User: The target is an FAD-dependent oxidoreductase from an unclassified Brevibacterium, possibly just one domain of it.

Target sequence: SCNDISGVPLLPLRQVWGEVIRLRAPETLAPLLTRTIRGLINGRPVYIVPRPDGELVLGATSREDGRPGTNAGGVHQLLRDAERLVPAILDCEITDITTRARPGSPDDVPIIGRIDPGCVVSTGFFRHGILLAPLGAGLTADLVCGSETSWAPPGALAAVGPDRFGPQTIHQPAQTIHQPAGSFT

Starting binder sequence: GPLEGYEIIEIMINDDKGVLVLLEDENGELYFVALSSLDDLDDVTEDDLSKLDDDEAEYAAELAAFYN

Backbone model:
Amino acid sequence: SCNDISGVPLLPLRQVWGEVIRLRAPETLAPLLTRTIRGLINGRPVYIVPRPDGELVLGATSREDGRPGTNAGGVHQLLRDAERLVPAILDCEITDITTRARPGSPDDVPIIGRIDPGCVVSTGFFRHGILLAPLGAGLTADLVCGSETSWAPPGALAAVGPDRFGPQTIHQPAQTIHQPAGSFT
Amino acid sequence: GPLEGYEIIEIMINDDKGVLVLLEDENGELYFVALSSLDDLDDVTEDDLSKLDDDEAEYAAELAAFYN
């Protein structure tokens, strides 16, 4: 089988820090949104997710500066980008701001592939995870099930393959999709 | 006119090139429209929308224009 957390091979992942802002609209304006809206504002991704309790989640910035603290310039840009999508967002109360690291691969292409008979990895979806999610989900499912990937663009498996980087220094552990060891015999 | 029955799910803005809007109808079908400005969305009607499944190559070309 694939090794669990303690034995998962280290993949060449970097930390991409990002701010997420939680907001609440005034009652007179609620609800500002009834479903998620995504945006790409001059190359910057932004999303606004309405939660059942009335909270709005606005995300996210992207920073590789090694600084885990909340970045003021990033928060400012995120709010300005969100205003382009939902002008009334600026009337909301900010209820929280969080800063988190996300995994990114060296070329910003997800790492998807079988690393041993019992283990398929699917990680490194920063920066293009939303655009690549349908392709990534299909490739991951086919690898897990042992199905052919002829539906995918030529070379897709090689382009996302975990082996494409060669020998690597130790990095953060990968997210793993676990399979029983005997399922491919 | 109004796009009753459609929900905006994605908006792409490039200040130099324009706006691309992705919409979903009540049946989960996806549509898109390319605009010069987001303000122009108020004037969009159903006839202005392109169904994504029918015009996949056109949608890909619009996306490529935003990134190039």
């Amino acid at each position: 089988s694939c090794n669990d957390i303690s034995g998962v091979p280290l993949l060449p992942l970097r930390q991409v820090w990002g701010e997420v802002i939680r907001l609440r609209a005034p009652e007179t304006l609620a609800p500002l949104l009834t479903r998620t809206i995504r945006g790409l504002i001059n190359g910057r991704p932004v999303y606004i997710v309405p939660r059942p309790d009335g909270e709005l989640v606005l995300g996210a910035t992207s920073r590789e500066d090694g600084r885990p603290g909340t970045n003021a310039g990033g928060v400012h840009q995120l709010l300005r980008d969100a205003e382009r999508l939902v002008p009334a967002i600026l009337d909301c109360e900010i209820t929280d701001i969080t800063t988190r690291a996300r995994p990114g691969s060296p070329d910003d292409v997800p790492i998807i592939g079988r690393i041993d008979p019992g283990c398929v990895v699917s990680t490194g979806f920063f920066r293009h995870g939303i655009l690549l999610a349908p392709l990534g989900a299909g490739l991951t499912a086919d690898l897990v099930c042992g199905s052919e990937t002829s539906w995918a663009p030529p070379g897709a498996l090689a382009a996302v393959g975990p082996d494409r980087f060669g020998p690597q220094t130790i990095h953060q552990p990968a997210q793993t999709i676990h399979q029983p060891a005997g399922s491919f015999t | 006119g109004p796009l009753e029955g459609y929900e905006i799910i994605e908006i792409m803005i490039n200040d130099d090139k324009g706006v691309l809007v992705l919409l979903e109808d009540e049946n989960g079908e996806l549509y898109f429209v390319a605009l010069s400005s987001l303000d122009d969305l108020d004037d969009v009607t159903e006839d202005d929308l392109s169904k994504l499944d029918d015009d996949e190559a056109e949608y890909a070309a619009e996306l490529a224009a935003f990134y190039n």

Advisor: Every structure and every effect on binding here is a computed estimate, and none is a measurement.

User: The first mutant changes the binder's methionine 12 to valine, aspartate 15 to glutamine and glutamate 24 to tryptophan. Does that make a better or a worse binder?

Advisor: A far worse one, by prediction, so the starting design remains the baseline. There, Met12 rests against the target's Leu40, Asp15 hydrogen-bonds to its Asn42 and forms a salt bridge with its Arg84, and Glu24 pairs with its Arg35. The mutant cannot be placed reliably on the target. Removing both negative charges while shortening a hydrophobic side chain plausibly costs too much, though no single edit can be blamed.

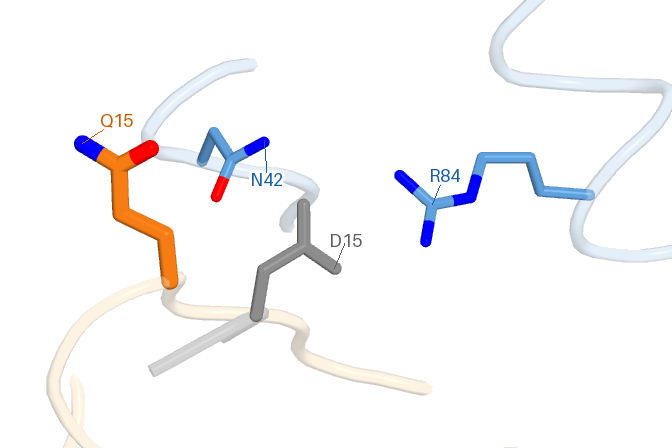
Aspartate 15 to glutamine beside the target's Asn42 and Arg84, with the old side chain gray, the new one orange and target residues blue. In every panel, a dashed line is a polar contact in that particular model; the discussion ignores those that don't recur across predictions.

User: Is the mutant with leucine 52 to alanine a poorer binder than the baseline?

Advisor: No, it is predicted to bind better, and it becomes the baseline. Position 52 lies in a binder loop, and neither side chain makes a lasting contact with the target, so the contacts do not explain the gain.

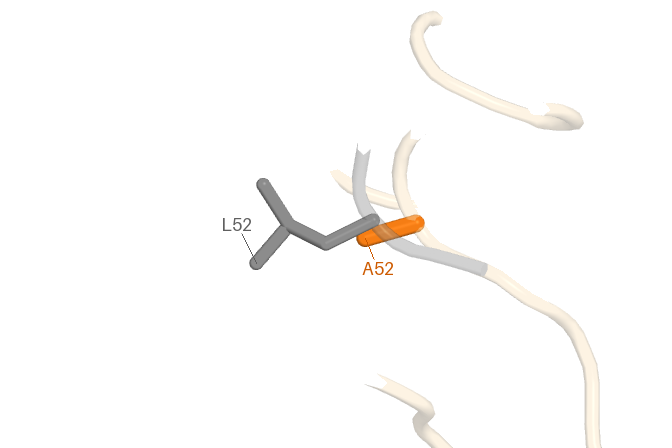
Leucine 52 to alanine, with no target residue near enough to be drawn.

User: Do glutamate 7 to serine and isoleucine 11 to proline strengthen, weaken or preserve binding?

Advisor: They weaken it greatly, by this estimate, and are dropped. Both sit in the binder's first strand. Glu7 forms a salt bridge with the target's Arg35, while Ile11 touches the target's Ile37 and Leu85 and makes backbone hydrogen bonds with its Arg38 and Leu40. The mutant has no dependable binding position. Proline lacks the amide hydrogen needed for strand pairing, making it a likely culprit, but serine also gives up the charge pair.

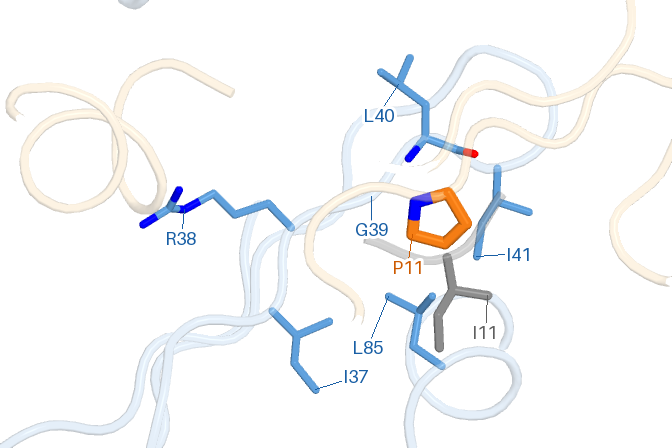
Isoleucine 11 to proline, with the target's Ile37 through Ile41 and Leu85.

User: With glutamate 10 to leucine, alanine 64 to methionine and tyrosine 67 to phenylalanine, is binding worse than the baseline's?

Advisor: No, it is predicted to be better, and all three edits carry forward. Leu10 trades a salt bridge with the target's Arg38 for contact along Arg38, Gly39 and Leu40. Met64, in the binder's second helix, reaches Arg38, where alanine had no regular contact. Tyr67 met only the target's Leu40, whereas Phe67 covers Arg38 through Leu40 and Pro45 through Tyr47.

The binder shifts, bringing its Leu38, Leu63 and Phe66 against the target's Leu85, Leu40 and Pro45, respectively. Its Glu7 salt bridge, Ile9 backbone bond and Ile11 contact with the target's Ile37 are lost. Broader nonpolar packing seems to outweigh those losses, though the edits share the credit.

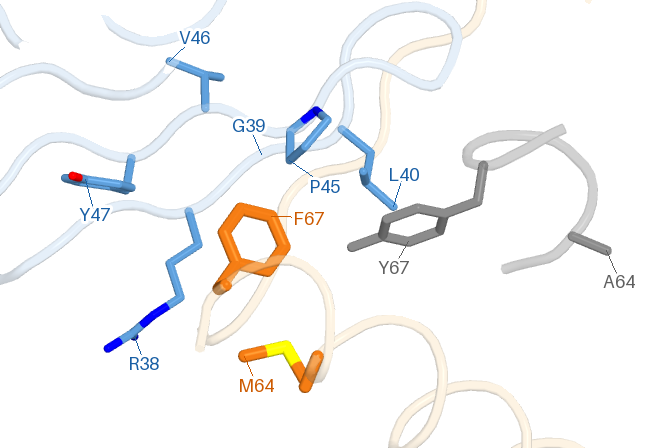
Tyrosine 67 to phenylalanine and alanine 64 to methionine, with the old binder laid onto the new pose beside the target's Arg38 through Leu40 and Pro45 through Tyr47.

User: Do leucine 10 to tyrosine, phenylalanine 67 to aspartate and asparagine 68 to histidine give a better or a worse binder?

Advisor: A much worse one is predicted, and the baseline stands. Tyr10 keeps leucine's partners, but Asp67 leaves the phenylalanine's patch for the target's Arg127 and His128. His68 moves from His128 to the target's Pro45 through Tyr47 and Gly59 through Thr61. The binder shifts and gains some polar bonds, while its Leu38 and Leu63 lose their contacts. A charge at position 67 probably suits that largely nonpolar patch poorly, although the edit is not isolated.

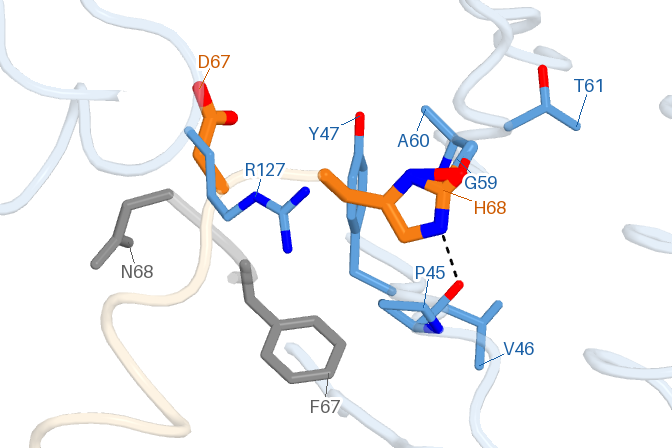
Asparagine 68 to histidine and phenylalanine 67 to aspartate, with the old binder laid onto the new pose near the target's Pro45 through Tyr47, Gly59 through Thr61 and Arg127.

User: Does isoleucine 11 to valine give a poorer binder than the baseline?

Advisor: No, an equivalent one by prediction, and the baseline keeps isoleucine. Valine retains the backbone bonds to the target's Arg38 and Leu40 and still touches its Leu85. Both side chains are beta-branched and suit a strand, so the extra carbon appears dispensable.

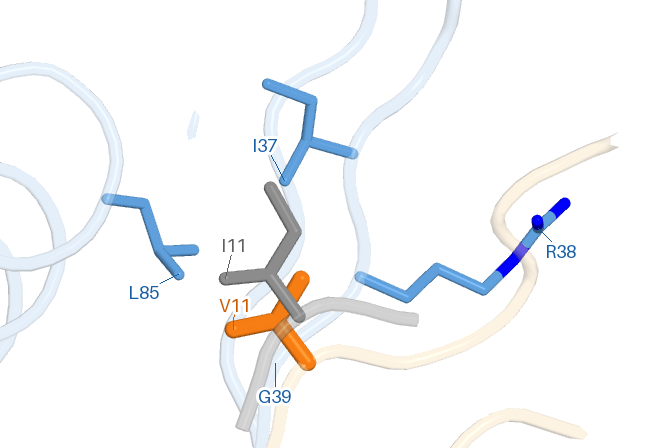
Isoleucine 11 to valine, with the target's Ile37, Arg38, Gly39 and Leu85.

User: What is your estimate for leucine 10 to phenylalanine, phenylalanine 67 to glutamate and asparagine 68 to leucine?

Advisor: They weaken predicted binding and are not kept. Phe10 meets the same residues as leucine. Glu67 abandons the phenylalanine's patch for the target's Phe126 and Arg127, while Leu68 moves from His128 to the target's Arg38 and Tyr47. The binder shifts, and its Leu63 loses the target's Leu40. As with aspartate, an acid at position 67 seems a poor substitute for the ring, though the other edits may contribute.

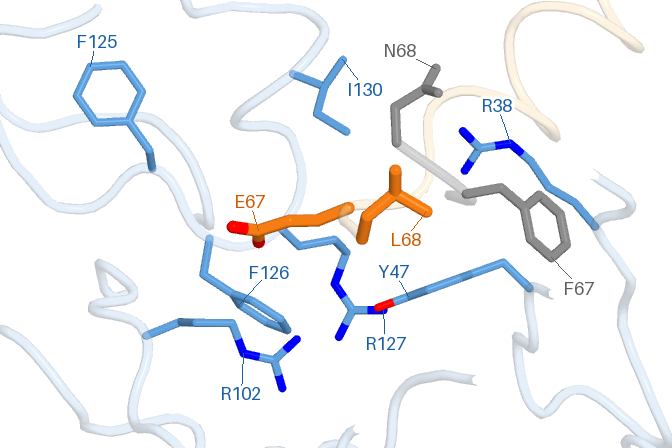
Phenylalanine 67 to glutamate and asparagine 68 to leucine, with the old binder laid onto the new pose near the target's Arg38, Tyr47, Arg102, Phe125 through Arg127 and Ile130.

User: Is binding worse with methionine 12 to phenylalanine, leucine 38 to phenylalanine and asparagine 68 to valine?

Advisor: Yes, it is predicted to be worse, so the baseline holds. The new rings at binder positions 12 and 38 keep the old contacts with the target's Leu40 and Leu85, respectively. Val68 loses the target's His128 and only grazes its Tyr47, Arg102 and Ile130, and the binder's Leu10 loses Leu40. The added bulk finds no new partners, and either crowding or the loss of asparagine could account for the decline.

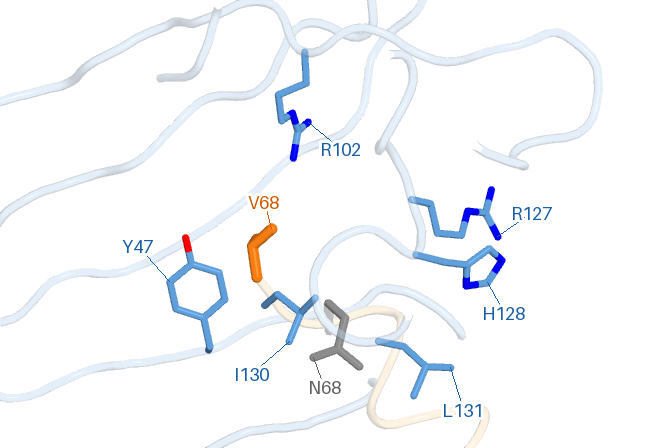
Asparagine 68 to valine, with the target's Tyr47, Arg102, Arg127, His128, Ile130 and Leu131.

User: Does glutamate 7 to isoleucine, alone, make the binder better or worse?

Advisor: Far worse, according to the prediction, and glutamate stays. Either side chain only brushes the target's Arg35, so the local contacts do not explain such a large drop. The binder does shift, and its Leu10 loses the target's Leu40, which suggests an indirect effect.

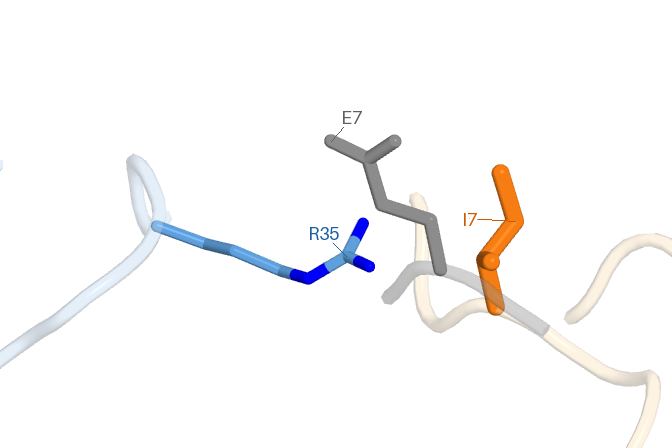
Glutamate 7 to isoleucine near the target's Arg35.

User: Is the mutant with leucine 10 to glutamine and aspartate 42 to serine a poorer binder?

Advisor: Yes, a much poorer one by prediction, and it is set aside. Gln10 keeps the target's Arg38 but loses Gly39 and Leu40. Binder position 42, in the first helix, has no regular target contact either way. The binder shifts, regaining the starting bonds of its Glu7 and Ile9 but losing contacts from its Leu38, Leu63 and Phe66. The polar glutamine is the likelier cause, since it sits at the interface.

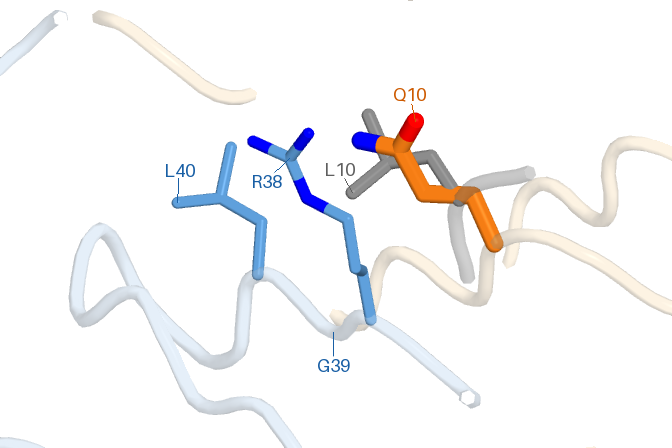
Leucine 10 to glutamine, with the target's Arg38, Gly39 and Leu40.

User: Do leucine 10 to isoleucine and aspartate 15 to tyrosine strengthen, weaken or preserve binding?

Advisor: They weaken it sharply, by this estimate, and neither is kept. Ile10 loses the target's Leu40 and only skims Arg38 and Gly39. Tyr15 lies against the target's Ile41, Asn42 and Arg84 and still makes hydrogen bonds, but cannot form aspartate's salt bridge. The binder's Leu63 also loses Leu40, and its Phe67 loses the target's Val46. Both the altered branching and the missing charge may matter.

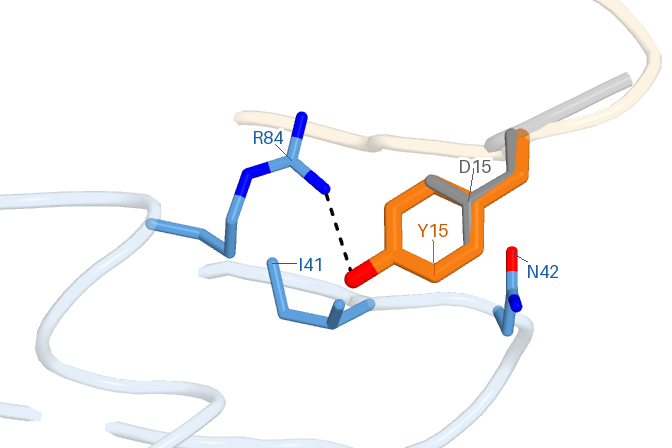
Aspartate 15 to tyrosine, with the target's Ile41, Asn42 and Arg84.

User: Is the mutant with leucine 10 to valine and isoleucine 13 to lysine worse at binding?

Advisor: Yes, it is predicted to be far worse, leaving the baseline unchanged. The shorter Val10 no longer reaches the target's Leu40. Lys13 keeps the backbone bonds to the target's Leu40 and Asn42, but exchanges isoleucine's packing against Ile41 and Arg84 for a hydrogen bond to Arg84's backbone. Both edits remove nonpolar contact, and a positive charge near arginine may add to the cost.

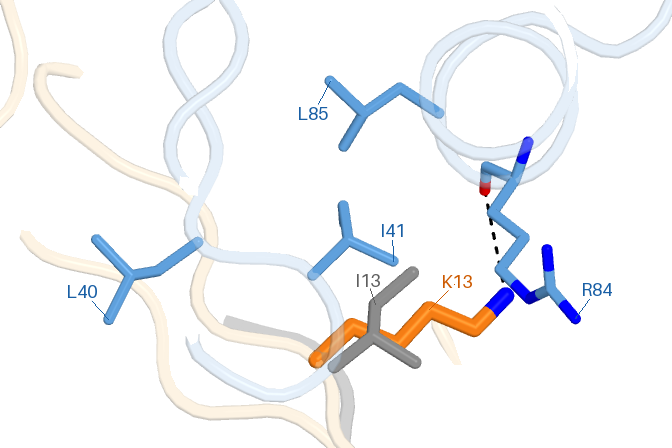
Isoleucine 13 to lysine, with the target's Leu40, Ile41, Arg84 and Leu85.

User: Does isoleucine 13 to serine give a better or a worse binder?

Advisor: A far worse one is predicted, so isoleucine stays. Serine preserves the backbone bonds and hydrogen-bonds to the target's Arg84, and the binder's Lys17 picks up the target's Phe184. Yet the packing against Ile41 and Arg84 disappears. Since this edit stands alone, it is good evidence that position 13 needs hydrophobic bulk as well as strand pairing.

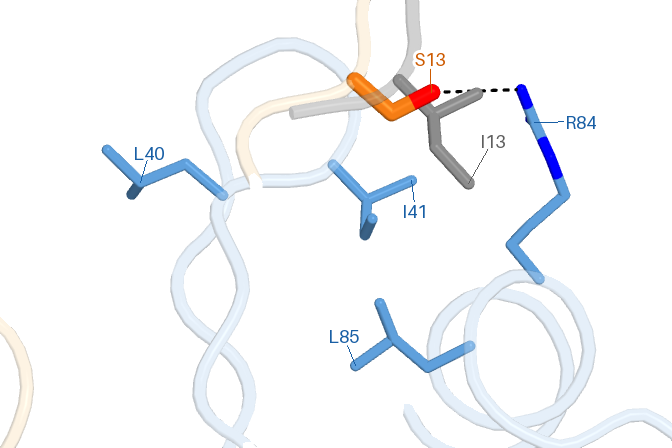
Isoleucine 13 to serine, with the target's Leu40, Ile41, Arg84 and Leu85.

User: Do asparagine 14 to aspartate, aspartate 42 to alanine and alanine 60 to leucine make a poorer binder?

Advisor: No, a comparable one is expected, and the baseline stays. Binder position 14 only grazes the target's Asn42 with either side chain, and binder positions 42 and 60, both in helices, make no sustained target contact before or after. That distance from the interface probably explains the tolerance.

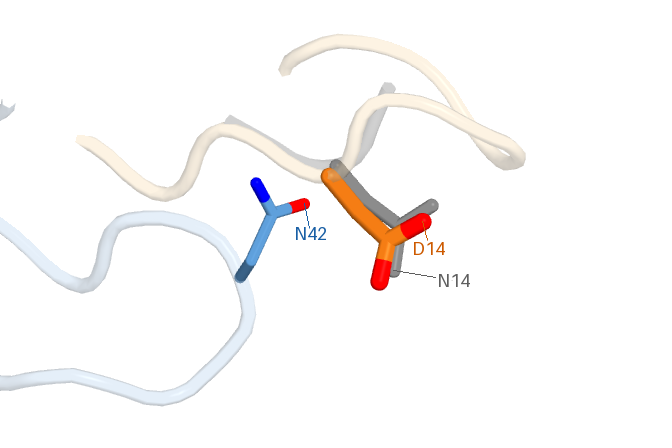
Asparagine 14 to aspartate near the target's Asn42.

User: Do glutamate 4 to aspartate and phenylalanine 66 to methionine strengthen, weaken or preserve binding?

Advisor: They strengthen it, by this estimate, and both carry forward. Position 4, in a binder loop, has no lasting target contact either way. Phe66 touches the target's Pro45 and Arg127, whereas Met66 keeps Pro45 and exchanges Arg127 for Leu40. A flexible nonpolar chain may fit better around Leu40, though the two edits are not tested separately.

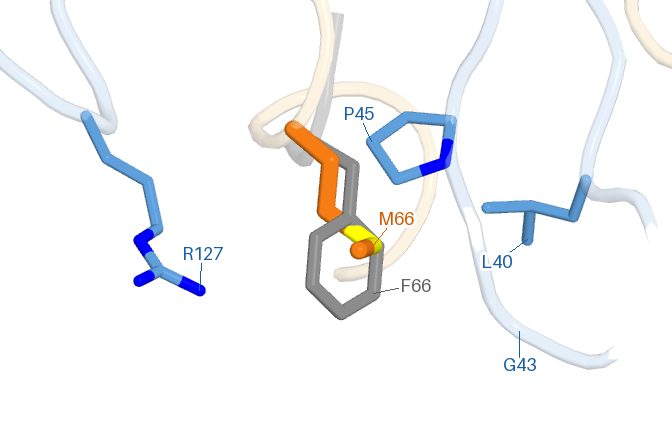
Phenylalanine 66 to methionine, with the target's Leu40, Gly43, Pro45 and Arg127.

User: Which design comes out best, and what does this target want?

Advisor: That last mutant is best, with far better predicted binding than the start and a confidently modelled interface. It carries Asp4, Leu10, Ala52, Met64, Met66 and Phe67.

Final sequence: GPLDGYEIILIMINDDKGVLVLLEDENGELYFVALSSLDDLDDVTEDDLSKADDDEAEYAAELMAMFN

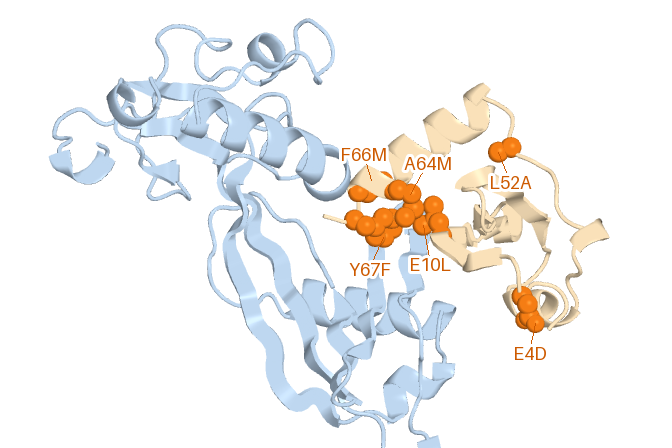
The whole final complex, with the target pale blue, the binder pale orange and side chains that differ from the start as orange spheres.

The predictions favor a binder strand whose positions 11 and 13 pair with the target's backbone at Arg38, Leu40 and Asn42. Position 11 takes isoleucine or valine, joining the binder's Leu38 against the target's Leu85. Position 13 favors hydrophobic isoleucine against the target's Ile41 and Arg84, and Asp15 supplies a charge for Arg84 and hydrogen bonds for Asn42.

They also favor nonpolar cover over the target's Arg38 through Leu40, Pro45 and Val46, provided by the binder's Leu10, Met12, Leu63, Met64, Met66 and Phe67. At the tip, the binder's polar Asn68 hydrogen-bonds to the target's backbone at Phe125, Arg127, Gly129 and Ile130.

The clearest things to avoid are serine at binder position 13 and isoleucine at 7. Proline at 11, lysine at 13, acids at 67, and replacements for Leu10, Asp15 or Asn68 also accompany weaker predicted binding, though always alongside other edits.